Residue-level determinants of predicted nanobody binding to a bacterial EthD family reductase

The target is an EthD family reductase from bacteria, and the chain shown may be one domain of a longer protein. The binder is a nanobody of 112 residues. Both chains are numbered sequentially from their first residue, so the binder numbers do not follow an antibody scheme.

Target sequence: MGNYTMVVFTSPVEGREDDYNDWYDNQHLGDVIAAAGFDRAERLRLTDIGTPTAGLHRYLALYQVETDDPESAWKGLLAAAGTDAMPMSDAIDLEKSSIGLFETITERRADR

Starting binder sequence: EVQLVESGGGLVQAGGSLRLSCVASGIDIIFDNMAWYRQPPGNERDWVATIFGNATFYADSVKGRFTVSRDNAKNTLYLQMNSLEPEDTATYYCWDKDDEIWGQGTLVTVSS

Predicted starting complex, target first:
Amino acid sequence: MGNYTMVVFTSPVEGREDDYNDWYDNQHLGDVIAAAGFDRAERLRLTDIGTPTAGLHRYLALYQVETDDPESAWKGLLAAAGTDAMPMSDAIDLEKSSIGLFETITERRADR
Amino acid sequence: EVQLVESGGGLVQAGGSLRLSCVASGIDIIFDNMAWYRQPPGNERDWVATIFGNATFYADSVKGRFTVSRDNAKNTLYLQMNSLEPEDTATYYCWDKDDEIWGQGTLVTVSS
């Protein structure tokens, strides 16, 4: 049993940012959770605070699950993508996307 | 050793059709993020089409004429090219984004 986070960097097609965000927020996030069995997800937008490393995507999605079978989550995602269970938008620039599944190896809290 | 080997290129008249194949060995490409690129003579390599899971994406210049597909049983990626134009003349490359492997290319020549 382990804790995993799927890390997904994506970008909108130029001129399609509103369509991309609407699809991602209102449909895609939930479809990925359902298809892969994730417990929760969040979308993040890169801030201009500090000096971000060049080449970072402006948008990131994090999906979290506690499981003894992380490969099943990955396979579930792939089997669903592009089906009625997970319709894909043409507003996402998939060529520029990056995706990886990470395992939590150390966790610390700020108190006590 | 992991290899991608393209085939199916050749000389075809404008308006004709070709089906390119990309056979993978040493890896299983089932649901991999795969793409076709092409390099016209004397030009840079251009993106043509992507398949991710069951989702497909196309460059505007080929949309409606080209279809990317995958046969999991044969570990093979296809590009069906219809209504070919002289501007489609190029060396076509198969690319597996997940493994970062390129094929050797297959030449397509479209005569007017």

The structures and the binding outcomes described here are all computed; none has been measured.

The site on the target combines a helical stretch (W74, K75, L77, L78, A79), a loop running from A81 to I92, and a second helical segment (L94, E95, K96) that ends at S97. It offers greasy side chains, chiefly L77, L78, I92 and L94, beside charged ones, K75, D90 and E95. In the starting model, binder F31 and F52 rest on L78, with F52 also reaching A81 and L94. Binder N54 and A55 pair with the target's A81 through their backbones, F57 covers I92 and L94, and Y37, W47 and K97 gather around E95.

Round 1. The mutations are F31W, G53M and K97M. In the parent sequence, F31 packs against target L78, G53 makes only slight contact with L78 and A81, and the K97 side chain hydrogen-bonds to the backbone of E95 and S97. The triple mutant ranks worse, and the parent sequence stands. Its binding mode is not resolved with confidence, so no new contacts can be read. One plausible factor is that methionine at 97 cannot supply the hydrogen bonds that lysine makes.

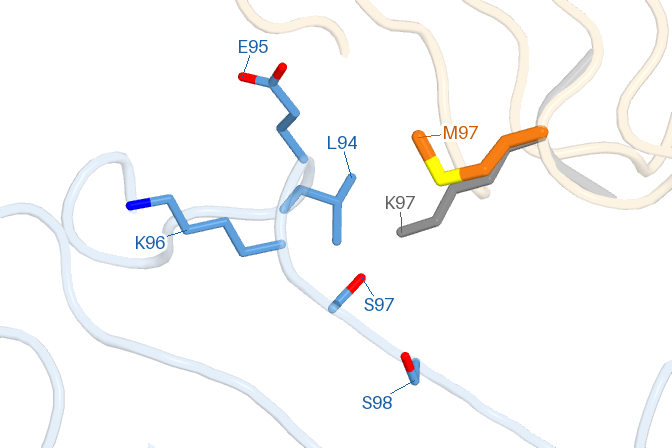
Close-up of K97M laid onto the earlier design's pose, with the old side chain in gray, the new one in orange and target residues L94, E95, K96, S97 and S98 in blue. Throughout, dashed lines are the polar contacts of just the one model drawn; the discussion ignores those that don't recur across predictions.

Round 2. F31Y, F57Y and E100G are introduced together. F31 sits on target L78, F57 lies over I92 and L94, and E100 has no steady partner. The calculation favors this combination, which becomes the parent sequence. Y57 keeps its packing and adds a side-chain hydrogen bond to the backbone of S89; Y31 now touches A79 as well as L78, and F52 gains M88. The benefit probably owes something to the tyrosine hydroxyl at 57, which adds a polar contact without giving up the ring, though the three mutations are not separated.

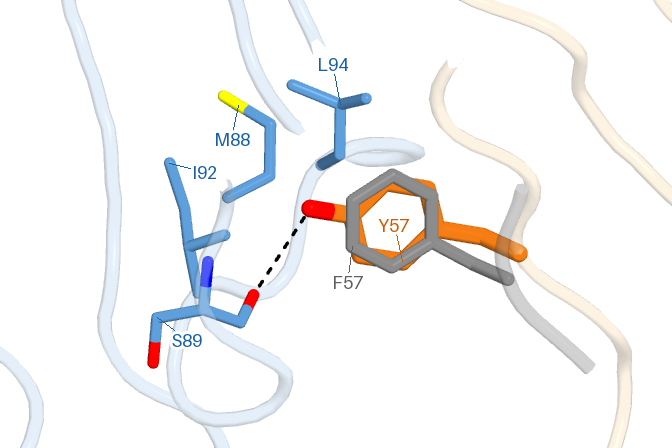
Close-up of F57Y with target residues M88, S89, I92 and L94.

Round 3. T50H is paired with G53I. T50 has no lasting contact with the target, while G53 lies close to L78 and A81 without pressing on them. Predicted binding is reduced, and the parent sequence is retained. The model does not settle on a reliable placement for either new side chain. Isoleucine may simply be too bulky where glycine has no side chain at all.

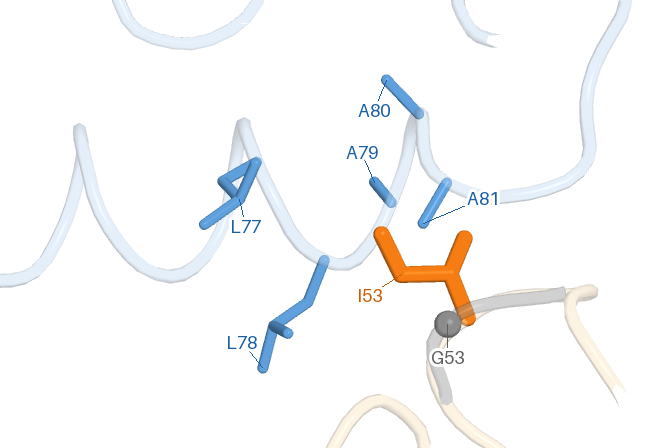
Close-up of G53I laid onto the earlier design's pose, with target residues L77, L78, A79, A80 and A81.

Round 4. This round combines G53L, Y57F and D98T. G53 is again the small residue near L78 and A81, Y57 bonds to the S89 backbone while covering I92 and L94, and D98 has marginal contact with W74 and L78. The set is strongly disfavored by the calculation and is not carried forward. Its contacts remain uncertain. Phenylalanine keeps the ring at 57 but lacks the hydroxyl that reaches S89, which may contribute to the loss.

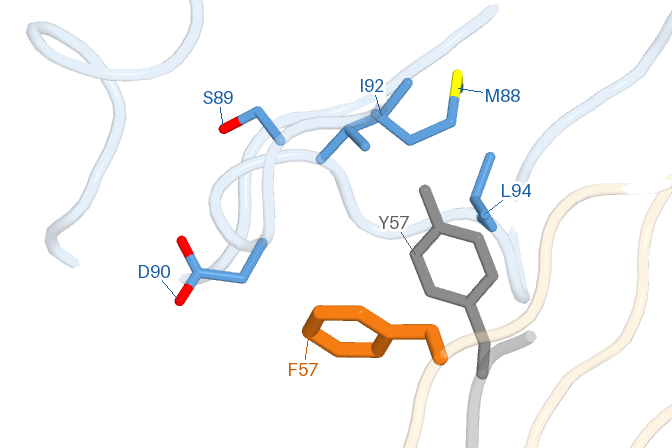
Close-up of Y57F with target residues M88, S89, D90, I92 and L94.

Round 5. The mutations are I29L, N54G and D98S. I29 has no steady contact and D98 only grazes W74 and L78, but N54 is busy: its side chain hydrogen-bonds to the backbone of A79 and A81 and packs on G82 and T83, while its own backbone pairs with A81. The triple mutant is predicted to be deleterious, leaving the parent sequence in place. No dependable pose emerges. Glycine removes every side-chain contact at 54, a likely part of the cost.

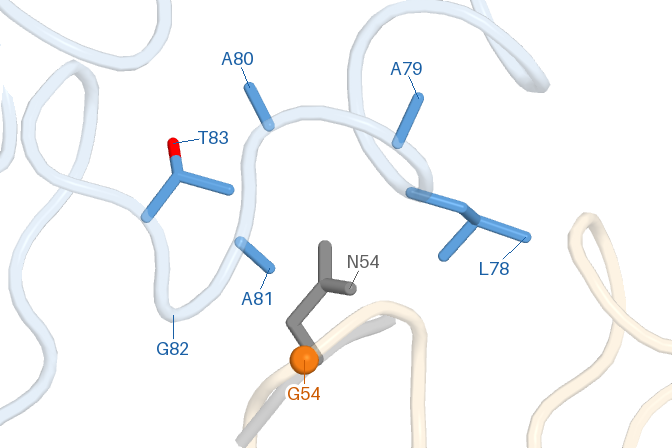
Close-up of N54G laid onto the earlier design's pose, with target residues L78, A79, A80, A81, G82 and T83.

Round 6. D32Y, F52I and D98K are tested together. D32 lies at the edge of K75 and L78, F52 packs on L78, A81, M88 and L94, and D98 is near W74 and L78. The combination ranks far worse, so the parent sequence does not change. The new arrangement cannot be assigned with confidence. Isoleucine is smaller than phenylalanine and has no aromatic ring, so it may cover this greasy patch less well.

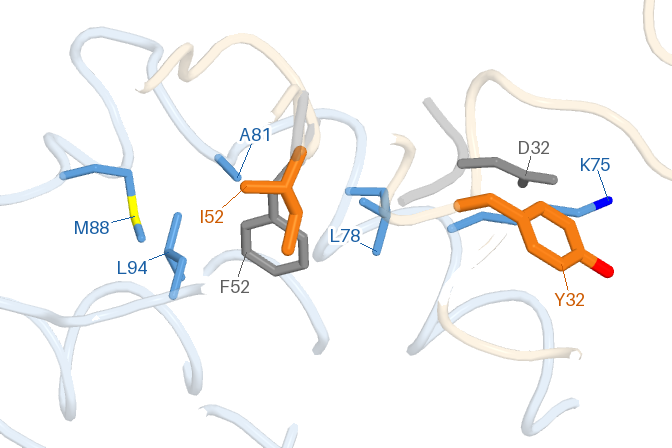
Close-up of F52I and D32Y with target residues K75, L78, A81, M88 and L94.

Round 7. N54Y is combined with D98N. N54 holds the A79 and A81 backbone and packs on G82 and T83; D98 makes only light contact with W74 and L78. Predicted binding is greatly improved, and the double mutant becomes the parent sequence. Y54 gives up the side-chain hydrogen bonds but packs on A79, G82 and T83 and keeps the backbone pairing with A81. N98 still just brushes W74. Elsewhere, the Y31 backbone bonds to W74 and its side chain moves from A79 to K75, while F52 exchanges M88 for L77. The larger aromatic surface at 54 is a reasonable explanation, although D98N may also contribute.

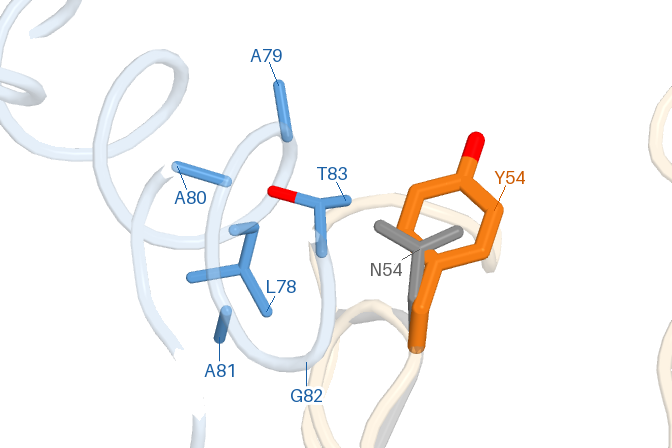
Close-up of N54Y with target residues L78, A79, A80, A81, G82 and T83.

Round 8. Y31Q and F52L alter two aromatic residues at once. Y31 bonds to W74 through its backbone and packs on K75; F52 covers L77, L78, A81 and L94. The pair is predicted to impair binding severely, and the parent sequence is kept. Neither replacement has a trustworthy position in the model. Losing two rings from a largely greasy surface may weaken the packing, but the share of each mutation is unknown.

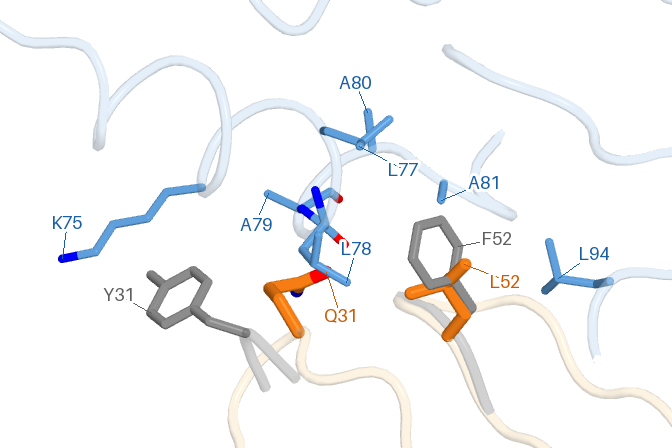
Close-up of F52L and Y31Q laid onto the earlier design's pose, with target residues K75, L77, L78, A79, A80, A81 and L94.

Round 9. The mutations are I30V, Y54H and Y57L. I30 sits lightly against L78, Y54 packs on A79, G82 and T83 with its backbone paired to A81, and Y57 joins the S89 backbone to I92 and L94. The calculation strongly disfavors the trio, which is dropped. H54 retains all the old contacts and adds a side-chain hydrogen bond to the A79 backbone, whereas L57 keeps only L94. V30 loses its slight contact, Y31 its contacts with W74 and K75, and F52 its contact with L77. Leucine's lack of a hydroxyl at 57 fits the lost bond to S89.

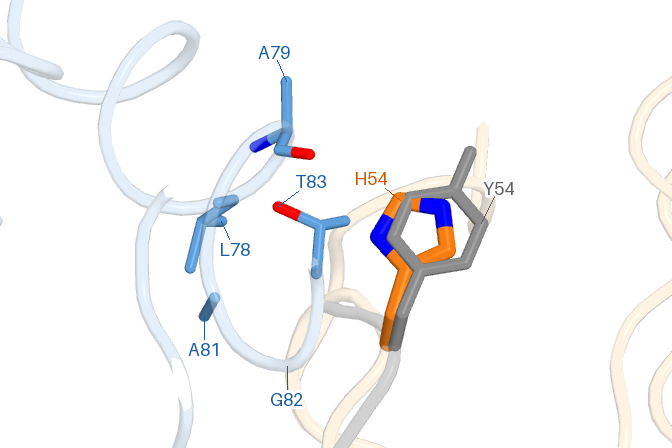
Close-up of Y54H with target residues L78, A79, A81, G82 and T83.

Round 10. T50D, Y57L and K97F are made together. T50 lies beside L94 and E95, Y57 serves S89, I92 and L94, and the K97 side chain bonds to the backbone of E95 and S97. Predicted binding is sharply reduced, and the parent sequence holds. The replacements have no well-defined contacts. Aspartate at 50 would bring a negative charge close to the negative E95, a probable source of repulsion.

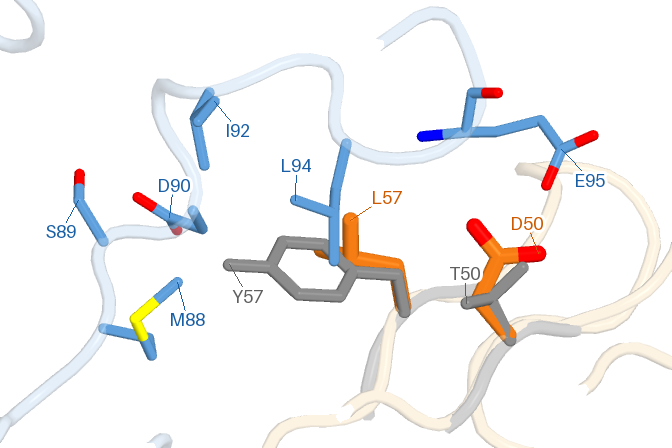
Close-up of Y57L and T50D laid onto the earlier design's pose, with target residues M88, S89, D90, I92, L94 and E95.

Round 11. Y31F, Y54D and N98D are introduced. Y31 contacts W74 through its backbone and K75 through packing, Y54 covers A79, G82 and T83, and N98 hardly meets W74. The triple mutant ranks far worse and is set aside. Its interface is too uncertain to describe. Aspartate has no ring to replace the packing of Y54, which may matter here, but the other two changes cannot be excluded.

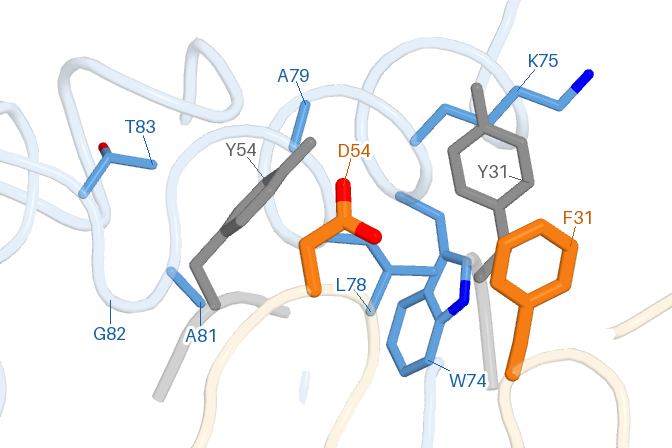
Close-up of Y54D and Y31F with target residues W74, K75, L78, A79, A81, G82 and T83.

Round 12. The set is Y31D, A55F and Y57V. Y31 contacts W74 and K75, the small A55 packs on M88, and Y57 covers I92 and L94 while bonding to S89. It is predicted to be strongly deleterious, so the parent sequence remains. The binder shifts: F55 reaches V8, T10, H28, I92 and L94, V57 packs on D90, and D31 only skims W74. N33 gains a side-chain hydrogen bond to the L94 backbone and F52 meets S97 and S98 but loses L77, while Y37 and W47 lose E95. The large ring at 55 may force this move.

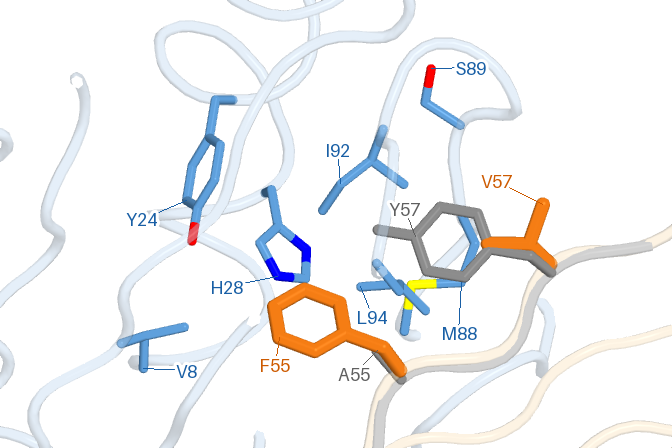
Close-up of A55F and Y57V, the old binder laid onto the new pose, with target residues V8, Y24, H28, M88, S89, I92 and L94.

Round 13. T50N accompanies A55Y. T50 borders L94 and E95, and A55 packs on M88. This pair, too, is strongly disfavored by the calculation, and the parent sequence carries on. Y55 packs on G82, M88 and L94 and pairs its backbone with A81, but N50 has no steady contact. F52 loses L94, and Y57 loses both S89 and I92. The added bulk at 55 may disturb these neighbors, outweighing its own new contacts.

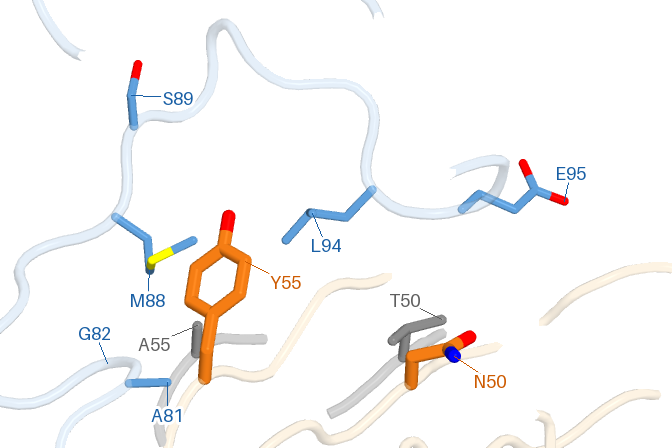
Close-up of A55Y and T50N with target residues A81, G82, M88, S89, L94 and E95.

Round 14. Y31R and Y57L change the residues at W74/K75 and at S89/I92/L94 respectively. The double mutant ranks worse, and the parent sequence is unchanged. The binder adopts a different pose: the R31 side chain bonds to the backbone of S89 and I92 and packs on L94, while L57 lands on W74, K75 and L78. Arginine's positive charge is poorly matched to K75, which may help explain why the original arrangement is abandoned.

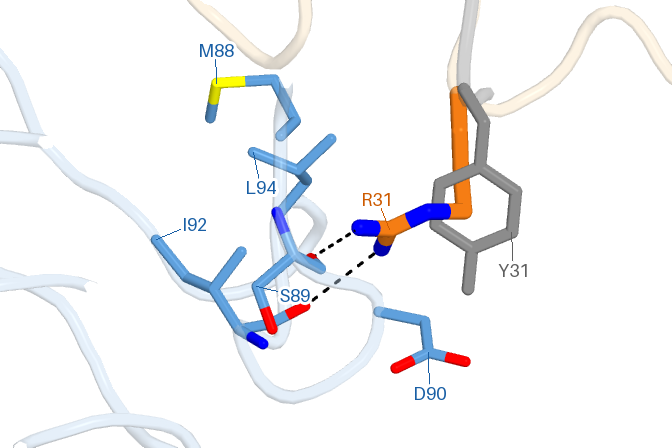
Close-up of Y31R, the old binder laid onto the new pose, with target residues M88, S89, D90, I92 and L94.

Round 15. I29L, I30V and D32S all fall in the first loop. I29 has no steady target contact, and I30 and D32 each touch L78 only faintly. Together they are predicted to be beneficial, and the triple mutant becomes the parent sequence. The contacts at all three positions stay essentially as they were, so the interface does not explain the gain.

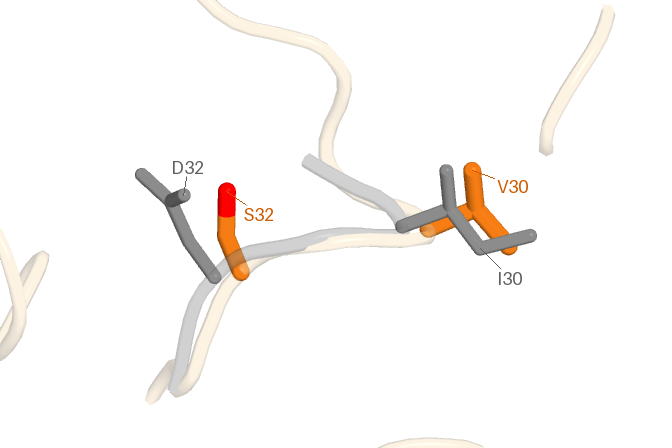
Close-up of I30V and D32S, with no target residue close enough to be drawn.

Round 16. The mutations are Y31W, F52W and A55S. Y31 meets W74 and K75, F52 packs on L77, L78, A81 and L94, and A55 rests on M88. Predicted binding is much reduced, and the parent sequence stays. Yet every listed contact survives, with W31 adding L78 and W52 adding M88. The contacts offer no explanation for the loss.

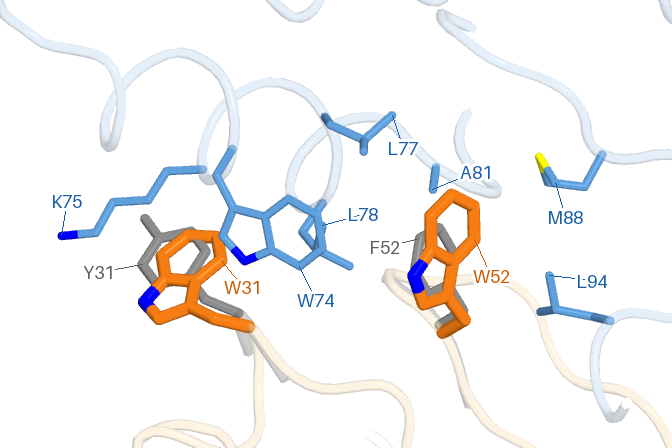
Close-up of F52W and Y31W with target residues W74, K75, L77, L78, A81, M88 and L94.

Round 17. V30I, F52W and Y57D are combined. V30 lies lightly near L78, F52 covers L77, L78, A81 and L94, and Y57 contacts S89, I92 and L94. The set ranks far worse and is rejected. In a different pose, I30 packs on L94 and E95, W52 on L78, A81 and M88, and D57 on W74 and L78 with a salt bridge to K75. Aspartate's charge suits K75, but the new pose forfeits the tyrosine contacts at S89, I92 and L94.

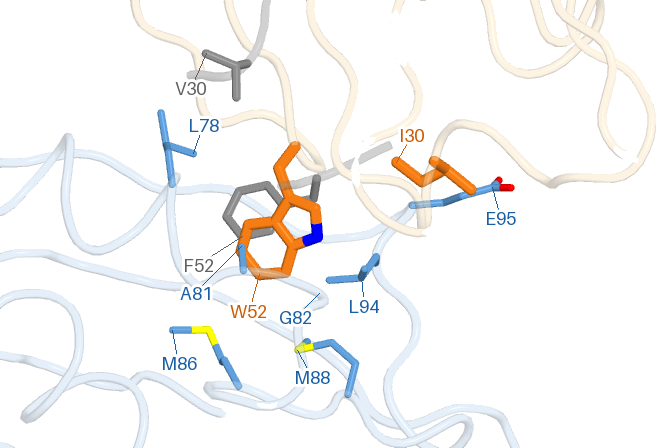
Close-up of F52W and V30I with target residues L78, A81, G82, M86, M88, L94 and E95.

The best design overall is the product of round 15, and it ranks far better than the starting sequence. Its predicted interface is confident, and its T50 side chain hydrogen-bonds to E95.

Final binder sequence: EVQLVESGGGLVQAGGSLRLSCVASGIDLVYSNMAWYRQPPGNERDWVATIFGYATYYADSVKGRFTVSRDNAKNTLYLQMNSLEPEDTATYYCWDKNDGIWGQGTLVTVSS

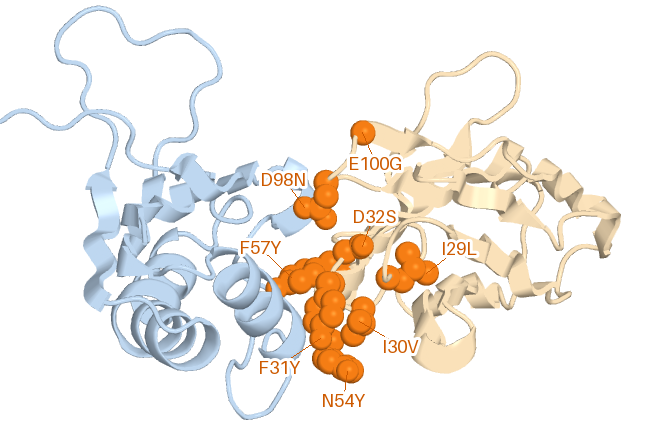
The whole final complex, with the target in pale blue, the binder in pale orange and the side chains that differ from the start as orange spheres.

What this target wants, as far as the predictions go, is an aromatic binder surface with a few well-placed polar groups. They favor tyrosine at 57, where a ring covers I92 and L94 and a hydroxyl accompanies the bond to S89; sets with phenylalanine, leucine, valine or aspartate there all rank worse. They also favor tyrosine at 54, packed on A79, G82 and T83, over the glycine, histidine and aspartate sets. At 52, phenylalanine suits the patch of L77, L78, A81 and L94, and even tryptophan appears only in losing sets. Tyrosine at 31 is the best supported choice beside W74 and K75.

Small residues are favored at 53 and 55, where every bulky replacement tried belongs to a losing set; serine at 55 also loses, but alongside two tryptophans. Lysine at 97 is worth keeping for its bonds to the E95 and S97 backbone, and threonine at 50 for its place beside E95, where added negative charge looks unwise. The first-loop changes at 29, 30 and 32 help as a group for reasons the contacts do not show. Because mutations were always tested in combination, these are preferences to build on, not isolated effects.